# Mutating a minibinder against ribonuclease H

The starting design is a 72-residue helical minibinder directed at ribonuclease H, an enzyme that cleaves the RNA strand of RNA–DNA hybrids.

Target sequence: MKPHQLFTDGGARGNPGPAGAGAILRAPDGTELEAISAYLGEMTNNQAEYRALLLGLQAAIDNDVRELEVCMDSELIVKQMKGEYKVKNPGMKELYQEAKVLVAKFDVINFTHIRREFNSDADLLVNQAIDAHI

Starting binder: QDLRELYRDRAFRKALRQAAIRVMPPERQSLFSILHTMLGEGRSLEEIGAFIEEEFTPEERAAVAELQARFQ

Predicted complex (target, then binder):
């Protein structure tokens, strides 16, 4: 049985700069359950990536999702969430800890690094959020 | 309907999250995650109400009240 899938992306125009979050939640049959496009204010690219992850995880929880595959094009964050890299930056550590709290609410959750070309729908939502704000 | 009853509705949960995105800066949005947890655990309405009163700004509280009115 296939899990639900969550695709997240975050980015800033400048590092730091105006930032947006994109997330897409899909059922196992491929049906899109939610698409999130949110302006984040000023922050770094990595902060925006984590904020997008937090929004996406909450959306999955709100949809009663218990088994989730999270797909991100940030290899760094995927490795951090898998416990393969330590999070030492204080600002990033706070976001990482918030994400772990949400992760604990799932019965099964896995993080998968995907190439950027496979995350284009989430990237579009990021750009839409920034463009709509400006 | 009270917040716990409304929370059983997926549409209400989505609307609540969307309201948080609209009215809260990102660093405060974890407060909605905490509210989500309290509602899902069936905490008392008195305890939930105290949390909202203590932690939410007037604008944030107004957003919750608007949703309650909209969803009956």
């Amino acid at each position: 049985m296939k899990p639900h899938q969550l695709f997240t992306d975050g980015g800033a125009r400048g590092n730091p700069g105006p930032a947006g979050a994109g997330a897409i939640l899909r059922a196992p049959d491929g049906t899109e359950l939610e698409a999130i496009s949110a302006y984040l204010g000023e922050m770094t690219n990595n902060q925006a990536e984590y904020r997008a992850l937090l929004l996406g995880l909450q959306a999955a929880i709100d949809n009663d999702v218990r088994e989730l595959e999270v797909c991100m094009d940030s290899e760094l964050i995927v490795k951090q969430m898998k416990g393969e890299y330590k999070v030492k930056n204080p600002g990033m550590k706070e976001l990482y800890q918030e994400a772990k709290v949400l992760v604990a609410k799932f019965d099964v959750i896995n993080f998968t690094h995907i190439r950027r070309e496979f995350n284009s729908d989430a990237d579009l939502l990021v750009n839409q959020a920034i463009d709509a704000h400006i | 309907q009270d917040l716990r009853e409304l929370y059983r509705d997926r549409a209400f949960r989505k609307a609540l999250r969307q309201a948080a995105i609209r009215v809260m800066p990102p660093e405060r949005q974890s407060l909605f995650s905490i509210l989500h947890t309290m509602l899902g655990e069936g905490r008392s309405l008195e305890e939930i109400g105290a949390f909202i009163e203590e932690e939410f700004t007037p604008e944030e509280r107004a957003a919750v009240a608007e949703l309650q009115a909209r969803f009956q």

All structures and binding outcomes here are computational estimates, and none has been measured.

The binder sits on the target through two helices. On helix 2, Arg10 and Arg13 form salt bridges with target Asp64, and Arg17 with target Glu34 and Asp62. Lys14 lies against target Glu34, and Ile21 against target Leu55. On helix 3, Pro26 meets target Leu40, Met43 and Arg51, His36 rests on target Gln58, and Thr37 hydrogen-bonds to target Lys105.

Every mutation is in the binder. Each mutant is built from and compared with the current lead, initially the starting design.

## Arg17Leu + His36Tyr

Is this mutant predicted to retain less affinity than the current lead?

Result: Yes, much less. Leucine cannot form Arg17's salt bridges to target Glu34 and Asp62, and tyrosine puts a larger ring beside target Gln58. No reliable bound structure emerges, and either mutation could be responsible.

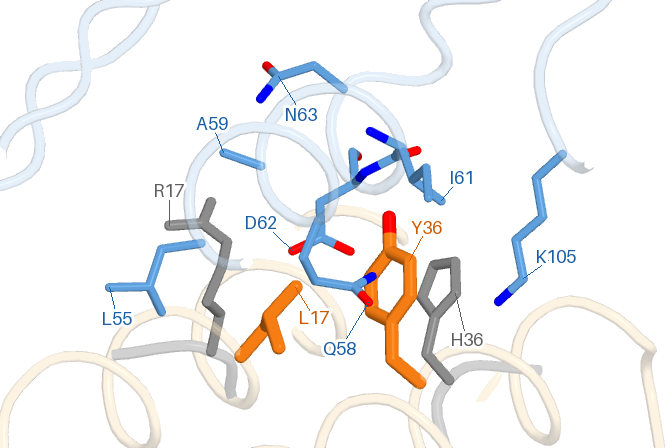
Arg17Leu + His36Tyr overlaid on the lead's pose near target Gln58 and Asp62, with old side chains gray, new ones orange and target residues blue. In every panel, a dashed line is a polar contact in that particular model; the discussion ignores those that don't recur across predictions.

## Tyr7Leu + Arg13His

Predicted gain, loss or no change?

Result: A large loss, with no dependable pose. Tyr7, on helix 1, only grazes target Asp62. Arg13 hydrogen-bonds to that residue's backbone and pairs with target Asp64, a double role that the shorter, mostly neutral histidine probably cannot fill.

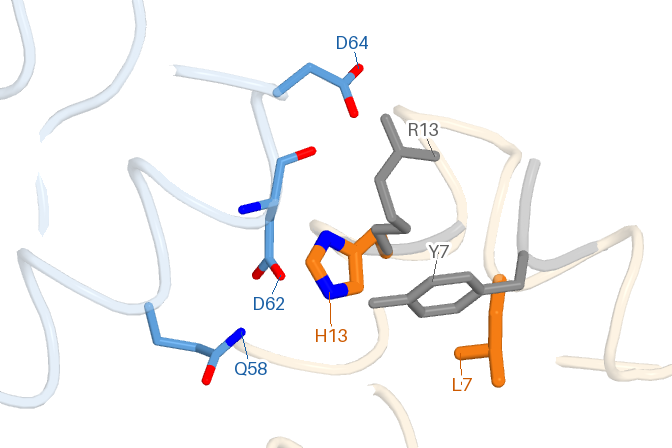
Tyr7Leu + Arg13His overlaid on the lead's pose near target Asp62 and Asp64.

## Tyr7Gly + Arg17Ser

Is the modelled effect on affinity enhancing, neutral or detrimental?

Result: Strongly detrimental, leaving the binder's placement uncertain. Serine lacks the charge and length to bridge target Glu34 and Asp62, while glycine may also loosen helix 1.

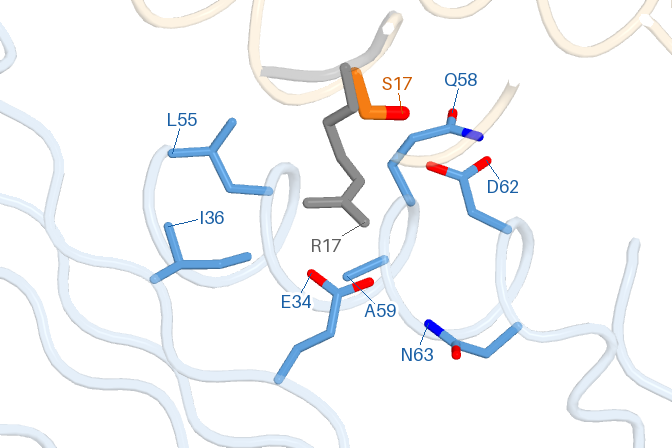
Arg17Ser overlaid on the lead's pose near target Glu34 and Asp62.

## Tyr7Phe + Arg17Lys

Is the expected effect on affinity positive, negative or null?

Result: Strongly negative, although both mutations are conservative. No convincing complex forms. Phenylalanine drops only a hydroxyl at the edge of the site, which suggests that lysine's single amine may not span two target carboxylates as arginine's broad guanidinium group does.

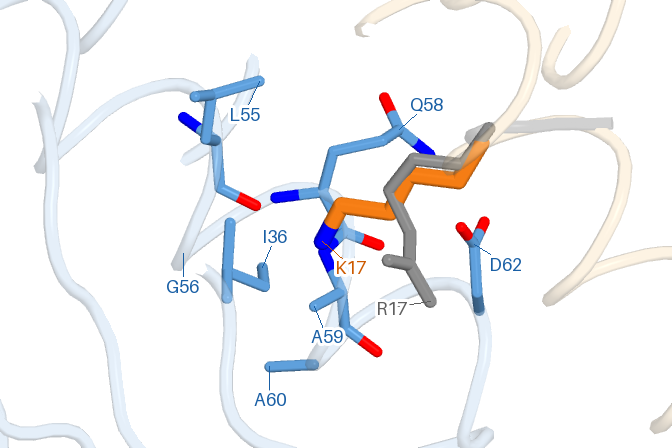
Arg17Lys overlaid on the lead's pose near target Gln58, Ala59 and Asp62.

## Arg10Pro

Does this mutant retain less predicted affinity than the current lead?

Result: Yes, it retains less. The salt bridge to target Asp64 and the packing against target Asn63 disappear, and proline merely brushes target Asp62 and Asp64. Its ring may also strain helix 2.

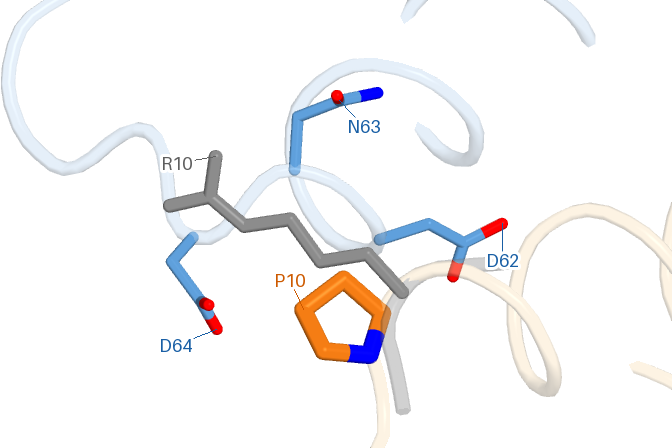
Arg10Pro beside target Asp62, Asn63 and Asp64.

## Ile21Phe + His36Leu

Does the model give a gain, a loss or no change?

Result: A large loss, without a trustworthy pose. Phenylalanine may crowd target Leu55, where isoleucine fits, and leucine offers no polar group to target Gln58. The two effects cannot be separated.

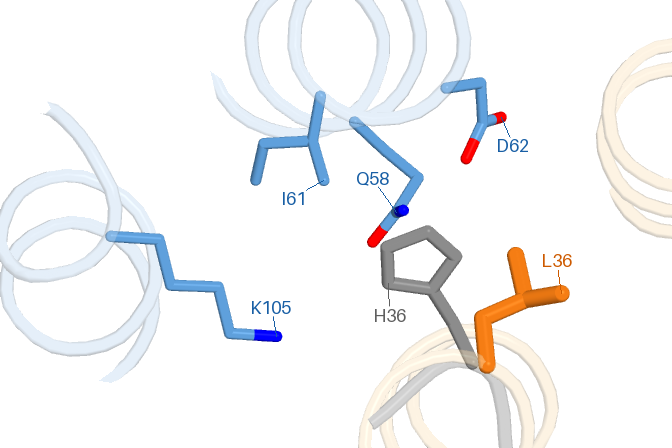
His36Leu overlaid on the lead's pose near target Gln58 and Lys105.

## Lys14Arg + His36Met

How does the predicted effect classify: enhancing, neutral or detrimental?

Result: Strongly detrimental, with no settled binding position. Arginine preserves the positive charge near target Glu34 but changes its shape, while methionine replaces the polar ring on target Gln58 with a flexible, nonpolar chain. Either might disturb the fit.

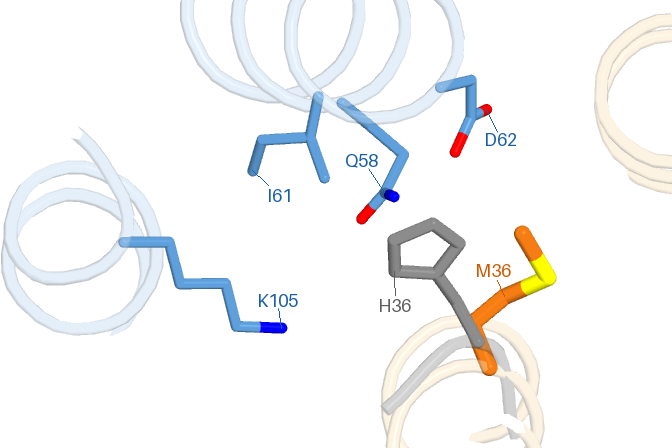
His36Met near target Gln58, Ile61 and Lys105.

## Lys14Tyr + Ile21Tyr

Is the computed effect on affinity positive, negative or null?

Result: Strongly negative, and the pose becomes unreliable. Helix 2 loses a charge beside target Glu34 and a compact hydrophobic contact with target Leu55. Two bulky rings may be hard to accommodate along this face.

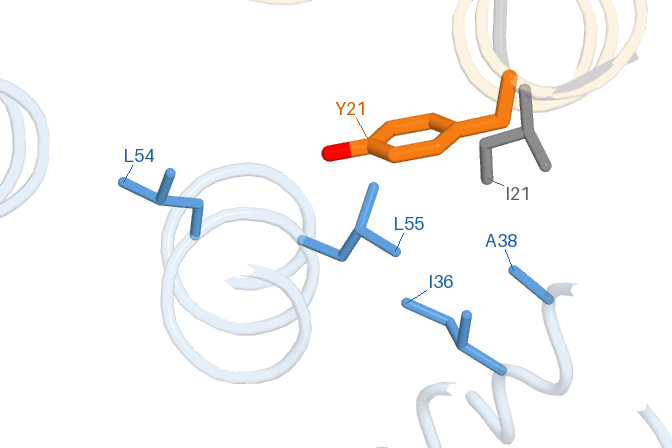
Ile21Tyr overlaid on the lead's pose near target Ile36, Ala38 and Leu55.

## His36Ala

Is this mutant expected to hold less affinity than the current lead?

Result: Yes, much less. This mutation alone leaves the binder without a credible pose. Alanine suits helices, so the likelier cause is losing a side chain long enough to rest on target Gln58.

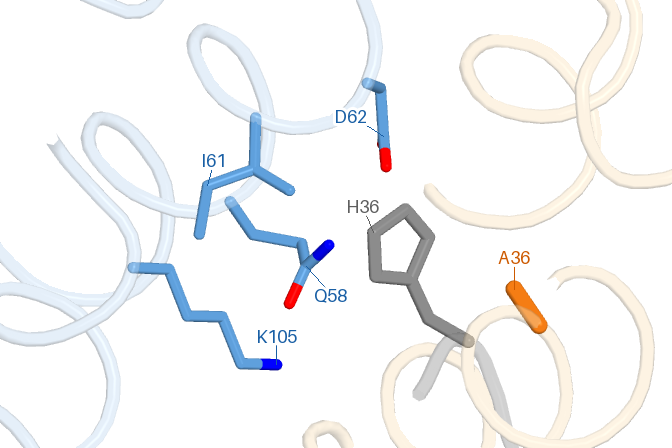
His36Ala overlaid on the lead's pose near target Gln58 and Ile61.

## Lys14Tyr + Arg17Met

Gain, loss or no change in predicted affinity?

Result: A large loss, with no clear bound arrangement. Methionine might mimic Arg17's packing against target Gln58 and Ala59, but it cannot make salt bridges. With Lys14 also replaced, target Glu34 loses two positive neighbours.

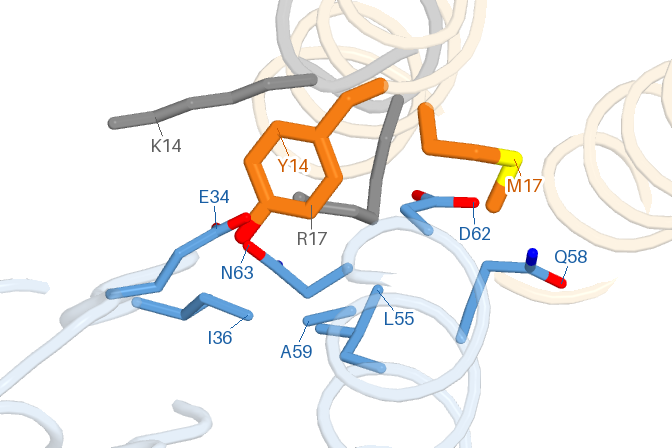
Lys14Tyr + Arg17Met overlaid on the lead's pose near target Glu34 and Asp62.

## Pro26Val

Is the modelled effect enhancing, neutral or detrimental?

Result: Strongly detrimental, with the docking left in doubt. Pro26 nestles against target Leu40, Met43 and Arg51, and its backbone hydrogen-bonds to that arginine. Valine is also hydrophobic, so proline's ring shape or its restraint on the start of helix 3 probably matters.

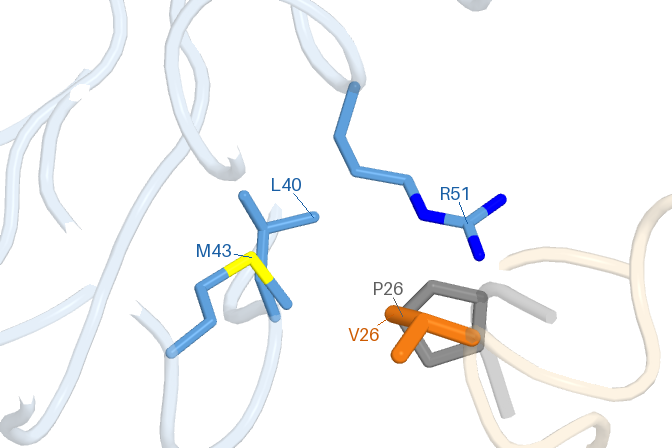
Pro26Val beside target Leu40, Met43 and Arg51.

## Arg10Ser + Arg17Gln

Is the predicted effect on affinity positive, negative or null?

Result: Strongly negative, with no reliable complex. Both replacements can hydrogen-bond, but neither can keep the salt bridges to target Asp64, Glu34 and Asp62. Polarity alone seems insufficient for this acidic patch.

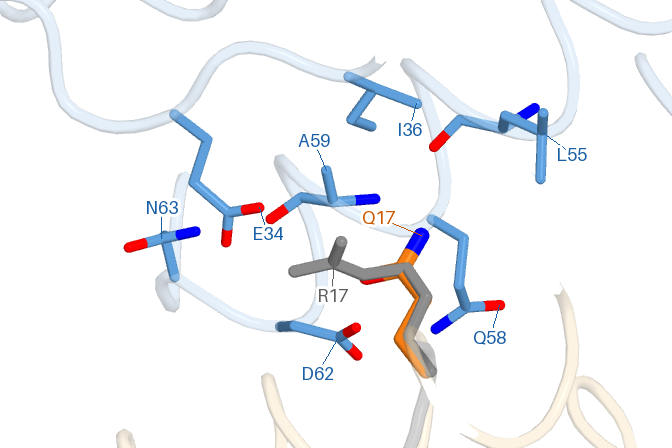
Arg17Gln overlaid on the lead's pose near target Glu34 and Asp62.

## Ser33Leu

Does this mutant retain less predicted affinity than the current lead?

Result: No, it holds more. Ser33, on helix 3, only skims target Gln58, Leu102 and Lys105. Leucine packs against the first two, plausibly burying more nonpolar surface. This mutant becomes the current lead.

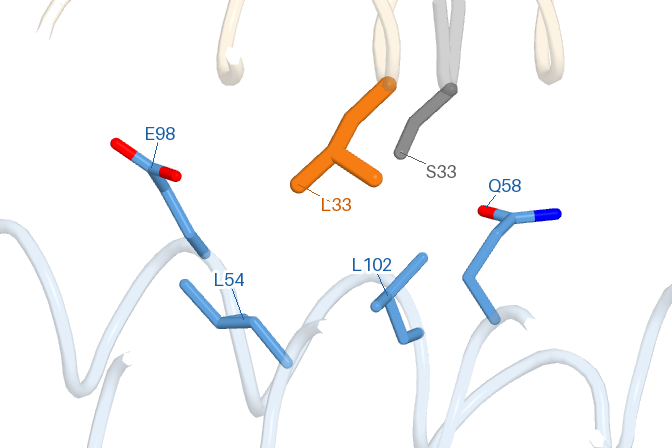
Ser33Leu near target Gln58 and Leu102.

## Arg17Lys + Glu27Leu

Is a gain, a loss or no change expected?

Result: A large loss, without a dependable pose. Leucine removes a negative charge from helix 3 that lightly touches target Arg51. Lysine again replaces the arginine bridging target Glu34 and Asp62, and its recurrence makes it the likelier cause, though it is never tested alone.

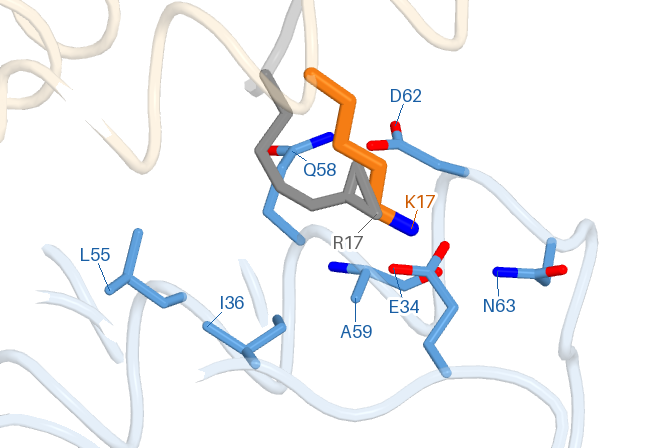
Arg17Lys overlaid on the lead's pose near target Glu34 and Asp62.

## Gln29Trp + Leu33Thr

Is the computed effect on affinity enhancing, neutral or detrimental?

Result: Strongly enhancing. Gln29, on helix 3, scarcely reaches target Leu55, whereas tryptophan lies against target Leu40, Arg51 and Leu55. Its broad ring suits the leucines and arginine's hydrocarbon stem. Threonine gives up most of Leu33's contact with target Gln58 and Leu102. The new packing may outweigh that loss, but neither mutation is isolated. Both pass into the current lead.

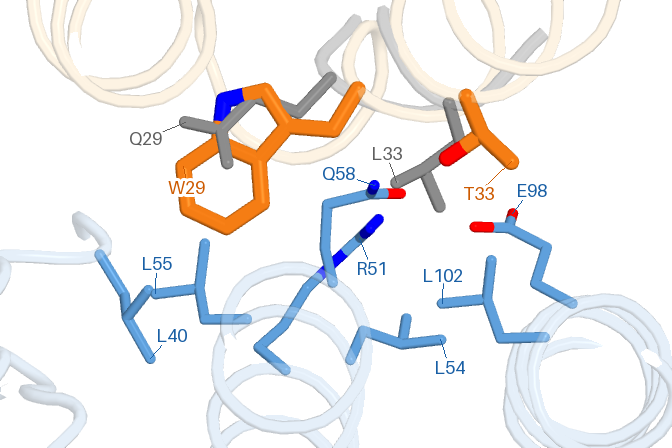
Gln29Trp + Leu33Thr near target Leu40, Arg51, Leu55 and Leu102.

## Lys14His

Is the modelled effect on affinity positive, negative or null?

Result: Negative. Lysine lies along target Glu34, while histidine hardly reaches it. Lost length and a weaker attraction to the carboxylate could both contribute.

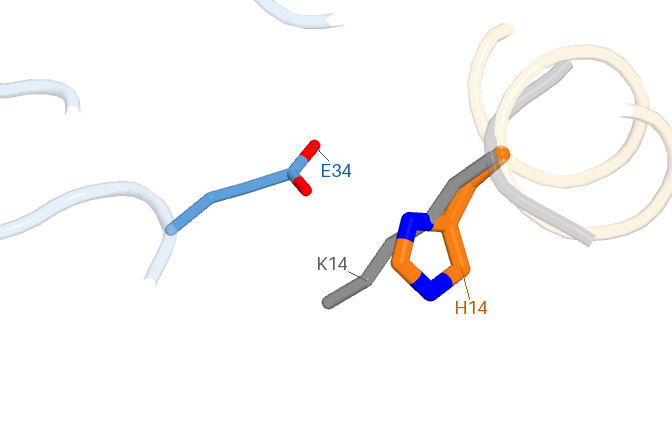
Lys14His beside target Glu34.

## Arg13Ile + Lys14Glu

Is this mutant predicted to keep less affinity than the current lead?

Result: Yes, much less, and its placement is uncertain. Isoleucine cannot make Arg13's polar bonds to target Asp62 and Asp64. Glutamate puts a negative charge beside target Glu34, probably adding repulsion.

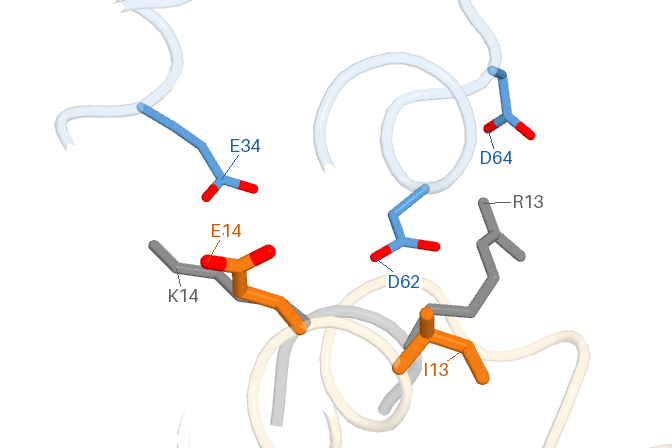
Arg13Ile + Lys14Glu overlaid on the lead's pose near target Glu34, Asp62 and Asp64.

## Phe32Met + His36Arg

Predicted gain, loss or no change?

Result: A gain. Phe32, on helix 3, rests on target Gln58, but methionine makes no steady target contact. Arg36 keeps histidine's packing against that glutamine without the hydrogen bond it makes in the current lead. Thr37 also loses its hydrogen bond to target Lys105. These contacts do not explain the improvement, and neither mutation can take sole credit. Both are carried forward.

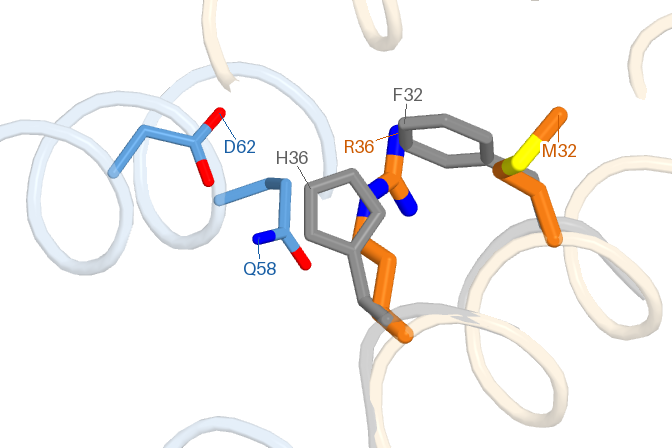
Phe32Met + His36Arg near target Gln58 and Asp62.

## What this target wants from a binder

The best design overall carries Gln29Trp + Phe32Met + Ser33Thr + His36Arg. It is predicted to bind far better than the starting design, with a confidently modelled interface.

Final binder: QDLRELYRDRAFRKALRQAAIRVMPPERWSLMTILRTMLGEGRSLEEIGAFIEEEFTPEERAAVAELQARFQ

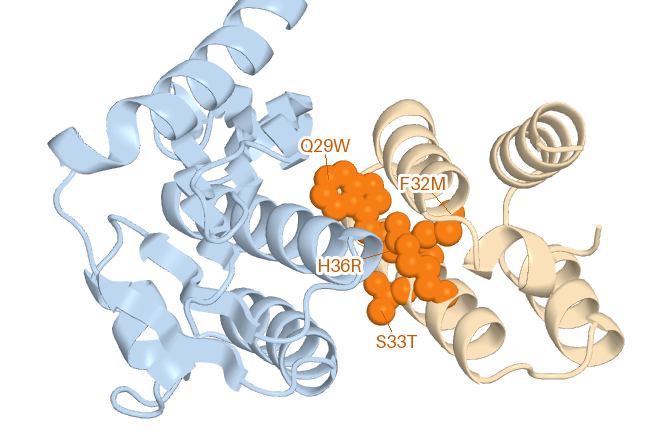
The final complex, with the target pale blue, the binder pale orange and side chains that differ from the start as orange spheres.

On helix 2, the predictions favor long, positive side chains: Arg10, Arg13, Lys14 and Arg17, facing the target's acidic Glu34, Asp62 and Asp64. Every mutant altering these positions fares worse, even with charge preserved, although only positions 10 and 14 are tested singly.

Over target Leu40, Met43, Arg51 and Leu55, they favor fitted hydrophobic packing from Ile21, Pro26 and Trp29. Beside target Gln58, they favor a sizeable polar side chain at position 36, histidine or arginine. Position 33 appears more flexible: leucine improves on serine, and threonine works alongside Trp29.

The predictions argue against removing or reversing these positive charges, replacing Pro26 with valine, or trimming position 36 to alanine. Aromatic rings at position 21 and nonpolar chains at position 36 also look unfavorable, though that evidence comes only from double mutants.